Side-chain swaps in a minibinder against a putative sunflower transposase domain

The surface that the binder covers is a helical stretch of the target and the loops beside it, a patch that mixes nonpolar side chains with histidines and lysines. The target is the transposase (putative) gypsy type domain-containing protein of Helianthus annuus, and the sequence used may be one domain of it. None of these binders has been made or assayed, so every structure and binding effect is a prediction.

Target sequence: MAEPSNPHNVEGENPEQPVAAADEDEDDDGGAPGGGLPVLKWSKGHFKILMTSIHMADEWGATYPQEGDTGADAPAGYITLWAEFFNDGNLRLPVTVFVAEVLEYYHLHISQLSPFGMFRIRNFEYTFRAHGLDVTVENFRRFYQLTVNTGFFSFNQRHGSLKLMTPPKGLTQWKRKIFYVKACAVHANMTFRNVNAGVTGEDIPVATAKTVDWFSRLRPIELKKLDNNQLWVL

Starting binder, 73 residues: KEVTIKPAITRSGYIAGAIVSYDGDEDNAVVVMDENKDGKYDPVESDNDGKELTPEQQAALDAFLAAYKARNA

Computed backbone of the complex, before any changes:
């Protein structure tokens, strides 16, 4: 079992101080009354267009849902994903080692992330990899903290950290744009985290001479949202 | 209002289909596909509830396809 880095180091954690609500600009996300997962509402044609555009490999068994399905209705051996994970979250399959490590560290199933959360993970990964910096959960935690809103987890930018990018906007009805993939597309030791327990703050990892050095050099770099059609090449 | 074309391009550079909309409104778009690879892009019936490209949309799609073909000839 891969242990998240420092999962029990709670010196700065305070379970009585909830983390602020997500700071993402989120339009009508398609959520059902009462907070349940909404019924499918995007067409099979739009699904086919997306699978082609992101070069989804056949081996992941990407499957358009049956009419009336919600995100809770994935067949056995499959998991639910949303179109906006790929359009705006910059996800590609199979997941990278880094994406898997984030899921394992925070004890998340990938279907519990919002596309905004996926965006933060993937664009951190691209930014750091593009500059030859260490792509680690420890470094990710220096920029972002876990948050939850309306049944989904995401990440907020920590106060004082460098803003790496502008979050996406206009993810209208994203919760309705569901499809399924074989679980093997996500090679992570995933668990379902209790969304109703809330999220408490974690301490920022202790600075090292190395991190002080590259934070000073990284500060001028703020990437725009990547073009989804070019994301695969990067 | 302006026509927006969002193509689905395979690794080989083949345009398999496109989402054709006004002002990027993909929820009210017409999805077209070239399912038999003959260069004819028809609305996907299951997606559109009988909706067809408007003359303006058809003209924009034709121009897009011609420009793409010329660029990749």
């Amino acid at each position: 079992m891969a242990e998240p880095s420092n999962p029990h180091n709670v010196e700065g954690e305070n379970p009585e101080q909830p983390v602020a609500a997500a700071d993402e600009d989120e339009d009508d996300d398609g959520g059902a009354p009462g907070g349940g997962l909404p019924v499918l509402k995007w067409s099979k044609g739009h699904f086919k267009i997306l699978m082609t555009s992101i070069h989804m490999a056949d081996e992941w068994g990407a499957t358009y849902p049956q009419e009336g399905d919600t995100g809770a209705d994935a067949p056995a051996g499959y998991i639910t994903l949303w179109a906006e994970f790929f359009n705006d979250g910059n996800l590609r399959l199979p997941v990278t080692v880094f994406v898997a490590e984030v899921l394992e560290y925070y004890h998340l199933h990938i279907s519990q992330l919002s596309p905004f959360g996926m965006f933060r993970i993937r664009n951190f990964e691209y930014t750091f990899r593009a500059h030859g910096l260490d792509v680690t959960v420890e470094n990710f935690r220096r920029f972002y903290q876990l948050t939850v809103n309306t049944g989904f987890f995401s990440f907020n930018q920590r106060h004082g950290s460098l803003k790496l990018m502008t979050p996406p906007k206009g993810l209208t009805q994203w919760k309705r744009k569901i499809f399924y993939v074989k679980a093997c597309a996500v090679h992570a030791n995933m668990t379902f985290r209790n969304v109703n327990a809330g999220v408490t703050g974690e301490d920022i990892p202790v600075a090292t001479a190395k991190t002080v050095d590259w934070f000073s050099r990284l500060r001028p770099i703020e990437l725009k949202k990547l073009d989804n059609n070019q994301l695969w090449v990067l | 209002k302006e026509v927006t074309i969002k193509p689905a391009i395979t690794r080989s550079g083949y345009i398999a289909g496109a989402i054709v909309s006004y002002d990027g409104d993909e929820d009210n778009a017409v999805v077209v596909m070239d399912e038999n690879k003959d260069g004819k892009y028809d609305p996907v019936e299951s997606d559109n509830d009988g909706k067809e490209l408007t003359p303006e949309q058809q003209a924009a799609l034709d121009a897009f396809l011609a420009a793409y073909k010329a660029r990749n000839a």

At the outset, three binder strands lie against the helix. A8, I19, V31 and M33 gather around target I49, with A8 also reaching T52, I19 reaching H46, and V31 reaching G45 and H46. At one end, target H55 hydrogen-bonds to the backbone of binder I9 and rests against R11. At the other, the backbone of binder E26 bonds to target H46, and D47 bonds to target S43 and the backbone of G45 and H46. Each variant is built on, and compared with, the current lead, initially this design.

1. The swap I9->M, in the binder's first strand, leaves predicted affinity about the same. Position 9 holds target H55 through a backbone hydrogen bond, which methionine makes just as isoleucine does, probably explaining the tolerance. Binder D47 adds a bond to the backbone of target K44 without evident benefit. The starting design remains the current lead.

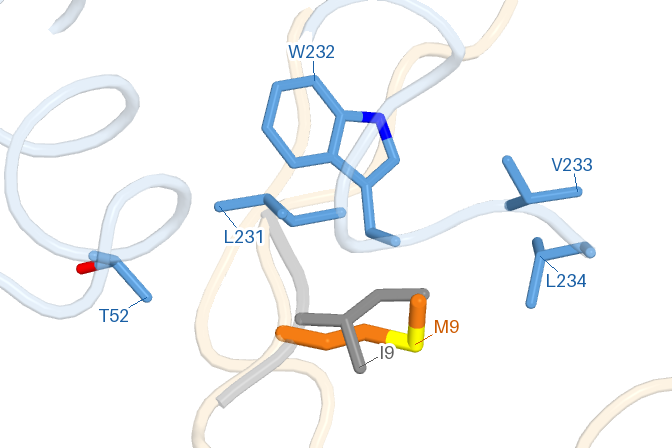
I9->M with target T52 and L231 to L234; in the close-ups the old side chain is gray, the new one orange and target residues blue. These views use one predicted model apiece and draw its polar contacts as dashes; some don't hold up in repeat predictions, and the text doesn't count them.

2. With E35->Y, in a binder loop, predicted affinity is essentially unchanged. The glutamate only grazes target K48, whereas tyrosine lies against it and forms a hydrogen bond. Binder D47 also rearranges, gaining a salt bridge to K48 and backbone bonds to target S43 and G45 while losing its packing against S43. These added contacts bring no net gain, and the swap is dropped.

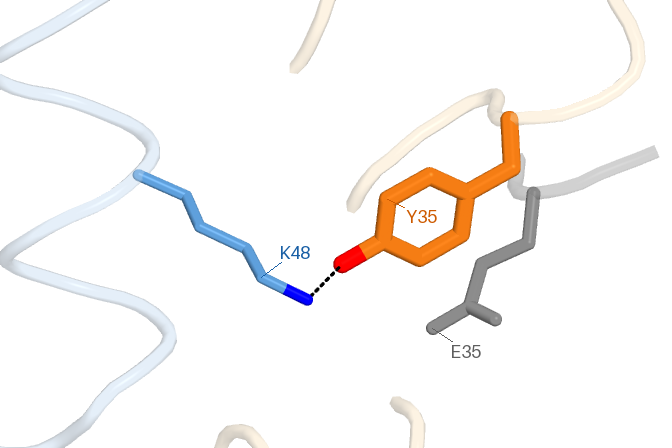
E35->Y beside target K48.

3. A16->L, in the second strand, gives higher predicted affinity. Alanine hardly reaches target T52, but the longer leucine settles against it, plausibly burying the threonine's methyl group. Elsewhere, binder E35 forms a salt bridge with target K48 and D47 bonds to the backbone of target K44, so part of the gain may be indirect. This variant becomes the current lead.

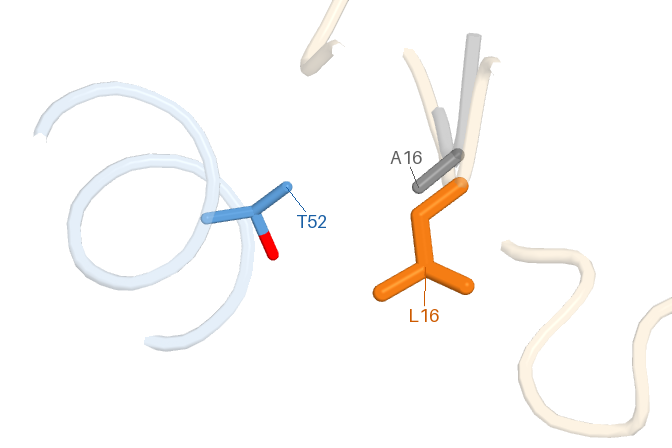
A16->L beside target T52.

4. Predicted affinity is lower when V3->I, in the first strand, is combined with E52->T, in a loop. Neither binder position touches the target consistently, before or after. Binder D27 gains a salt bridge to target K177, but V31 loses target I49 and D47 loses its bond to the K44 backbone. The contacts do not reveal how either swap causes this, and neither is kept.

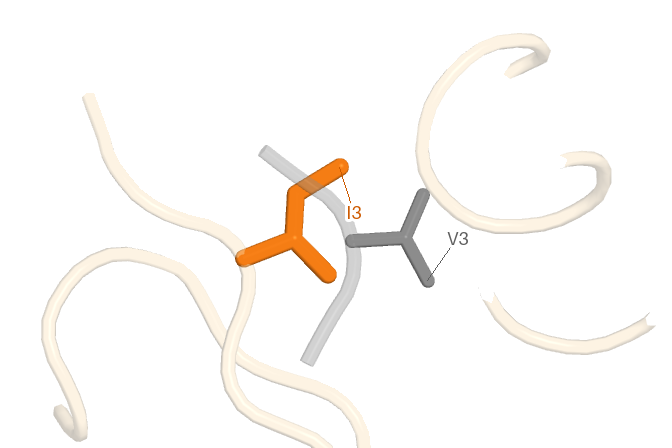
V3->I, with no target residue near enough to be drawn.

5. For I19->T, in the second strand, predicted affinity is lower. Isoleucine lies against both target H46 and I49, while the shorter, more polar threonine keeps hold of neither. Binder D47 also loses its bond to the backbone of target K44. This lone swap suggests that position 19 needs enough nonpolar bulk to cover the helix, and I19 stays.

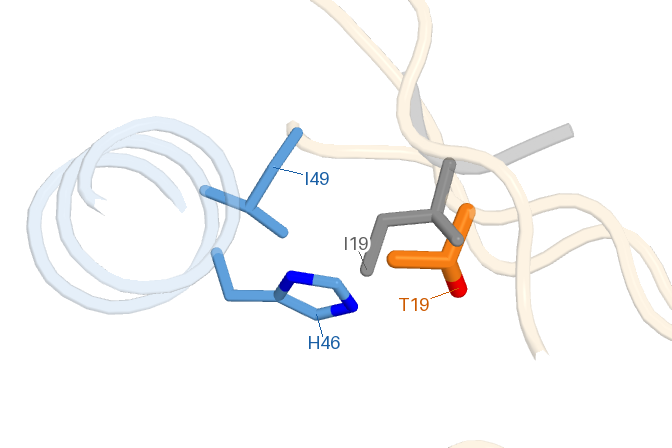
I19->T with target H46 and I49.

6. The loop swap T10->H yields lower predicted affinity. Threonine just brushes target T52 and H55; histidine makes no lasting contact, and the binder adopts a different pose. The ring may be hard to accommodate between binder I9 and R11, which both engage H55, although the contacts do not establish this. The current lead stands.

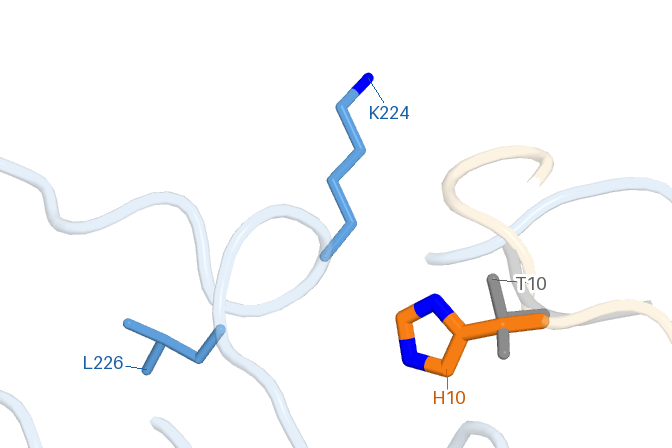
T10->H with target K224 and L226, the earlier binder superimposed on the variant's pose.

7. Two loop swaps, T10->E and D47->E, together give lower predicted affinity. Binder E10 stays as marginal to target T52 and H55 as threonine is. E47 keeps the aspartate's bonds to the backbone of target K44 and G45, adding a bond to S43 and packing against G45. New polar links also join binder K6, P7 and D27 to target N87, S53 and K177, respectively, while binder V31 loses target I49. The mostly richer contacts do not explain the decline, and both swaps are discarded.

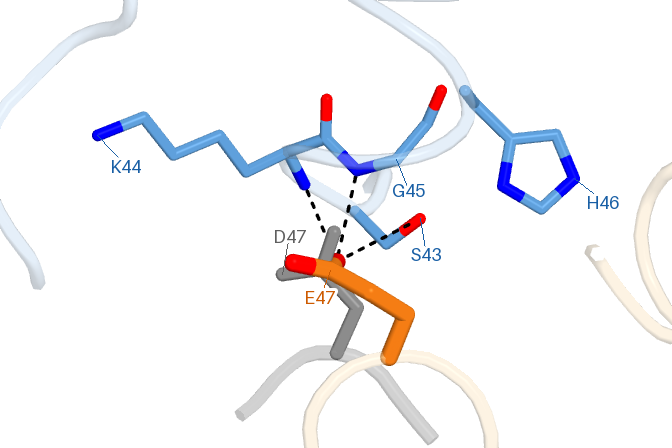
D47->E with target S43, K44, G45 and H46.

8. Pairing R11->L with E35->W, both in loops, makes predicted affinity far lower. In the current lead, R11 lies against target H55 and E35 forms a salt bridge with target K48. The variant cannot be placed reliably, so its contacts are unknown. Replacing these charged residues with hydrophobic ones may disturb both sites, but their shares cannot be separated. Neither swap is retained.

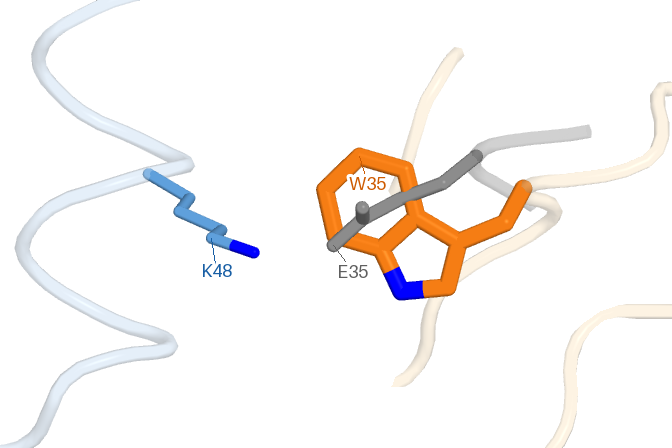
E35->W beside target K48.

9. Predicted affinity is far lower with A18->L in the second strand and V31->S in the third. Binder A18 only skims target I49, while V31 covers G45, H46 and I49. No dependable binding arrangement emerges for the variant. Leucine may crowd the helix, serine may remove useful nonpolar cover, or both, and the current lead is unchanged.

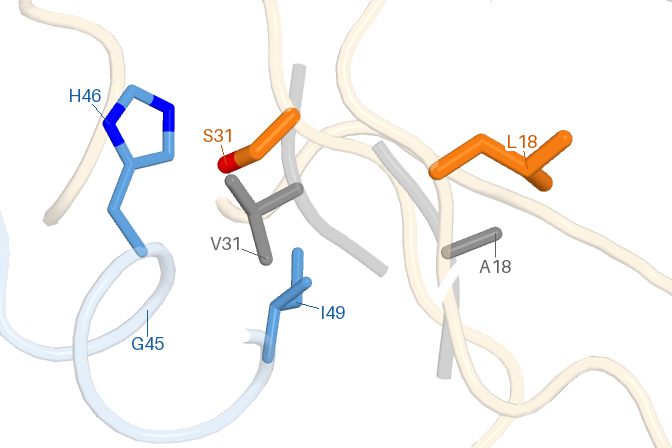
V31->S and A18->L with target G45, H46 and I49.

10. The loop swaps A29->S and L53->P result in higher predicted affinity. Alanine has no stable contact, but the serine, which adds a hydroxyl, hydrogen-bonds to target H46. Binder position 53 has no stable contact in either form, and M33 loses its packing against target K48. The new bond is an attractive explanation, though proline could also help by stiffening its loop. Both swaps enter the current lead.

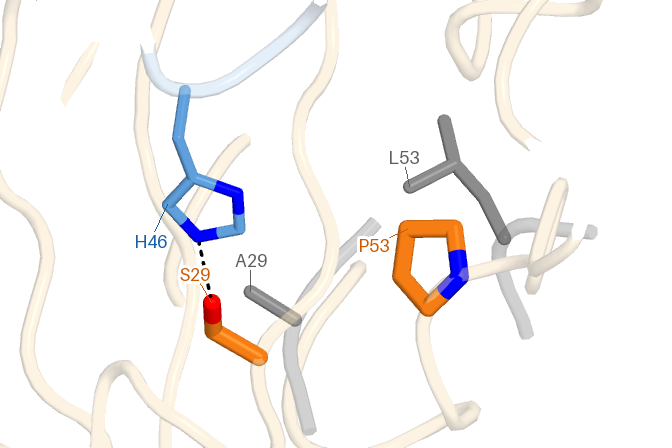
A29->S and L53->P with target H46.

11. A variant carrying R11->H in a loop and G17->S in the second strand has far lower predicted affinity. Beforehand, R11 rests against target H55 and G17 lies at the fringe of target I49; afterwards, the pose is too uncertain to read. Histidine lacks arginine's reach, and serine adds a side chain close to the helix, so either could be responsible. Both are set aside.

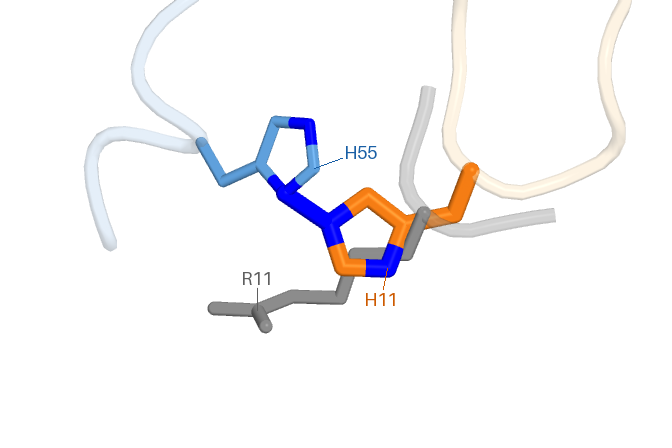
R11->H beside target H55.

12. When A8->V and L16->W enlarge residues in the first and second strands, predicted affinity is far lower. Binder A8 lies against target I49 and T52, and L16 also meets T52. The variant has no trustworthy pose. A branched valine and a large indole may overfill the space around T52, though neither is examined alone. The current lead keeps A8 and L16.

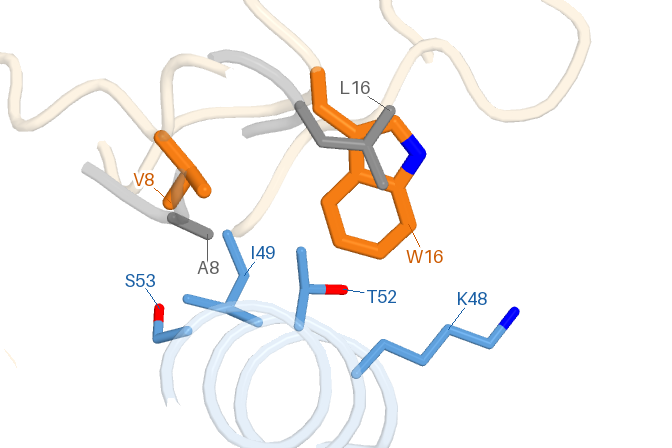
A8->V and L16->W with target K48, I49, T52 and S53.

13. With A8->G in the first strand and K37->E in a loop, predicted affinity is higher. Glycine trades alanine's packing against target I49 and T52 for glancing contact with these and S53. The backbone of binder P7 now bonds to target S53, D27 bonds to target T172, and M33 regains target K48, while binder V31 loses I49 and binder V44 loses G45. Removing the methyl may let the strand settle closer. Position 37 has no consistent contact either way, but its new negative charge could suit the target's lysines, so credit is unresolved. This variant becomes the current lead.

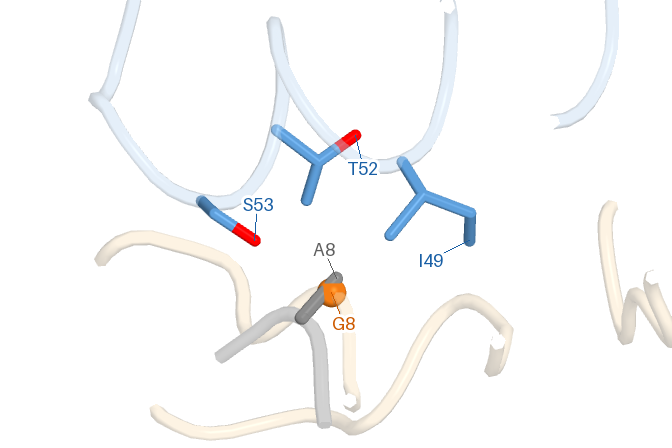
A8->G with target I49, T52 and S53.

14. Combining D27->S in a loop with V31->E in the third strand gives far lower predicted affinity. Serine forfeits the aspartate's hydrogen bond to target T172 and salt bridge to K177. E31 keeps valine's contact with target G45 and H46, reaches I49 and bonds to S43, but may pay for burying a charge. Binder S29 loses its bond to H46, and D47 its bond to the G45 backbone. New contacts from binder E26 to H46, replacing its backbone bond, and from V44 to G45 evidently do not compensate. Neither swap is kept.

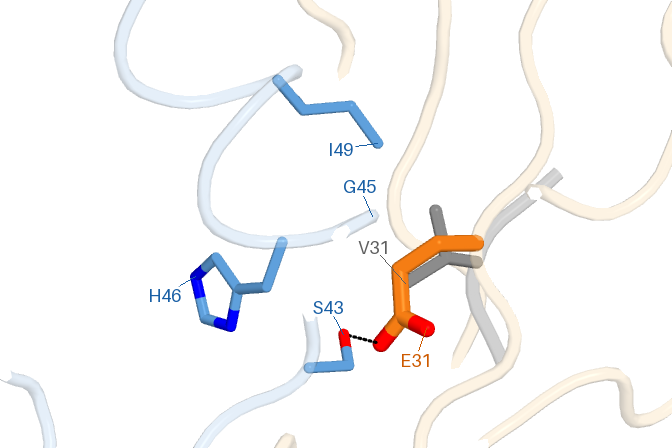
V31->E with target S43, G45, H46 and I49.

15. Predicted affinity is far lower for the loop swaps T10->I and E26->Q. Binder Q26 preserves the backbone bond to target H46, although it removes a negative charge. I10 still grazes target T52 but no longer H55, and its neighbours I9 and R11 both lose H55 as well. That local loss suggests that isoleucine disturbs the loop, without excluding a cost from glutamine. The current lead is retained.

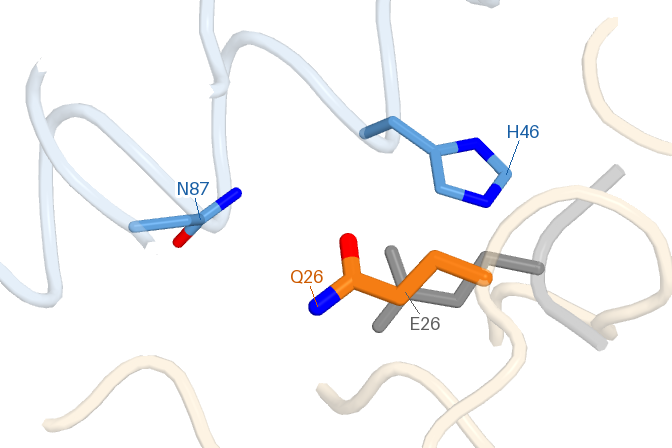
E26->Q with target H46 and N87.

16. G8->S in the first strand, together with D27->L in a loop, leaves predicted affinity far lower. In the current lead, G8 skims target I49, T52 and S53, and D27 bonds to target T172 and K177. The variant's position on the target is unresolved. Serine may crowd the helix, and leucine cannot reproduce the aspartate's polar bonds. Both swaps are abandoned.

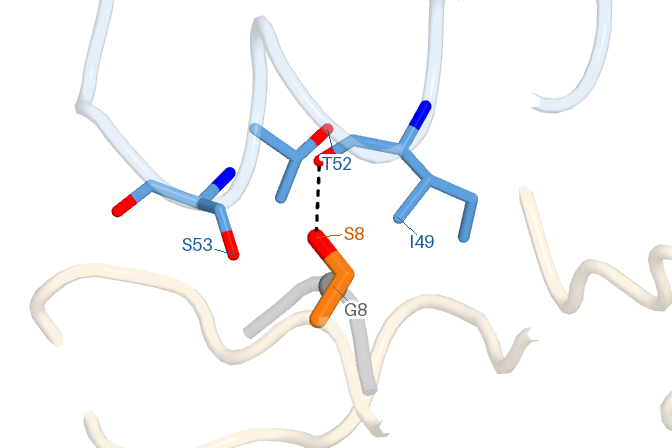
G8->S with target I49, T52 and S53.

17. The loop swap T10->G makes little difference to predicted affinity. Glycine, like threonine, lies at the margin of target T52 and H55. Binder L16 gains packing against target K48, while P7 loses its backbone bond to target S53. The threonine side chain therefore seems to contribute little directly, but with no gain from removing it, T10 stays.

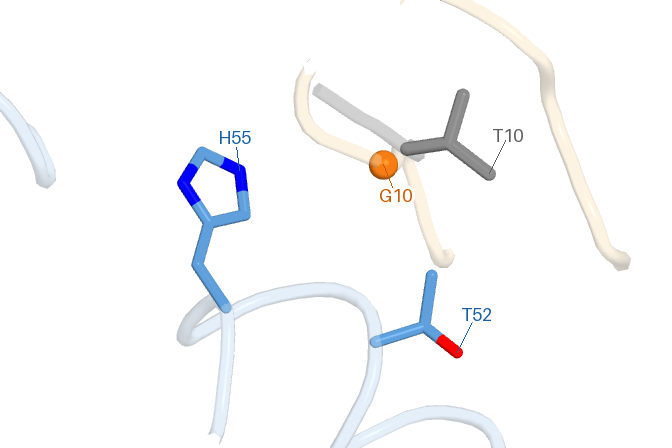
T10->G with target T52 and H55.

18. With I9->Y in the first strand and E35->F in a loop, predicted affinity is lower. Tyrosine only brushes target T52, S53 and H55, and the backbone bond to H55 disappears, as does that from binder P7 to S53. Phenylalanine lies against target K48 but cannot form the glutamate's salt bridge. Since methionine at 9 and tyrosine at 35 are tolerated in the starting design, the cost may lie in these lost polar bonds rather than in substitution as such. Neither swap is adopted.

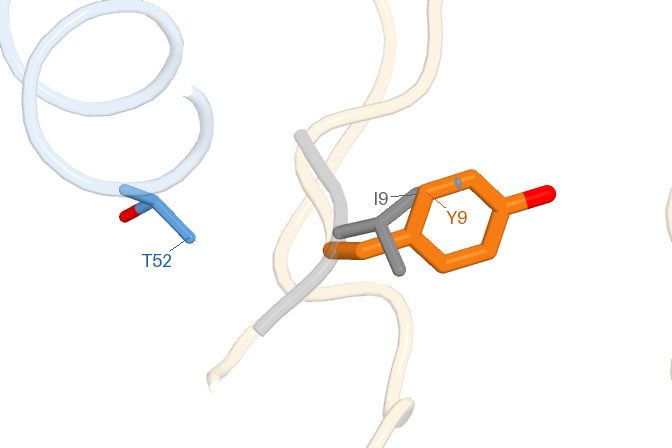
I9->Y beside target T52.

The best design overall is variant 13, which carries A8->G, A16->L, A29->S, K37->E and L53->P. Its predicted affinity is far higher than that of the starting binder, and its interface is modelled with confidence.

Final binder: KEVTIKPGITRSGYILGAIVSYDGDEDNSVVVMDENEDGKYDPVESDNDGKEPTPEQQAALDAFLAAYKARNA

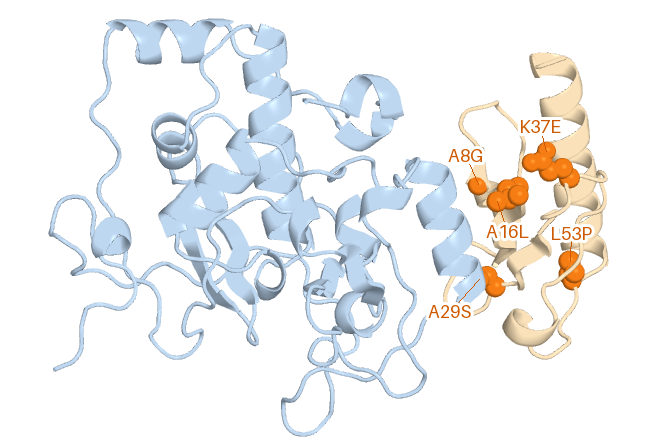
The whole final complex, with the target pale blue, the binder pale orange and side chains that differ from the start as orange spheres.

Against this target, the predictions favor closely fitted nonpolar cover over the helix. Single swaps support leucine at binder position 16, against target T52, and isoleucine at 19, against H46 and I49. Binder V31 over G45 and H46, and M33 over K48 and I49, complete this cover. Paired swaps suggest, less firmly, keeping positions 8, 17 and 18 small, with glycine at 8.

Around that centre, the predictions favor polar anchors. The backbone of binder P7 and I9 bonds to target S53 and H55, and R11 both lies against H55 and bonds to its backbone. Binder K6 bonds to target N87, while S29 and the E26 backbone hold H46. Acidic side chains serve at binder 27 for target T172 and K177, at 35 for K48, and at 47 for the backbone of K44 and G45.

The predictions disfavor a short polar residue at binder 19 and histidine at 10, where threonine or glycine suffices. On the evidence of pairs alone, they also disfavor added bulk at 8, tryptophan at 16, a polar or charged residue at 31, and replacement of R11 or D27.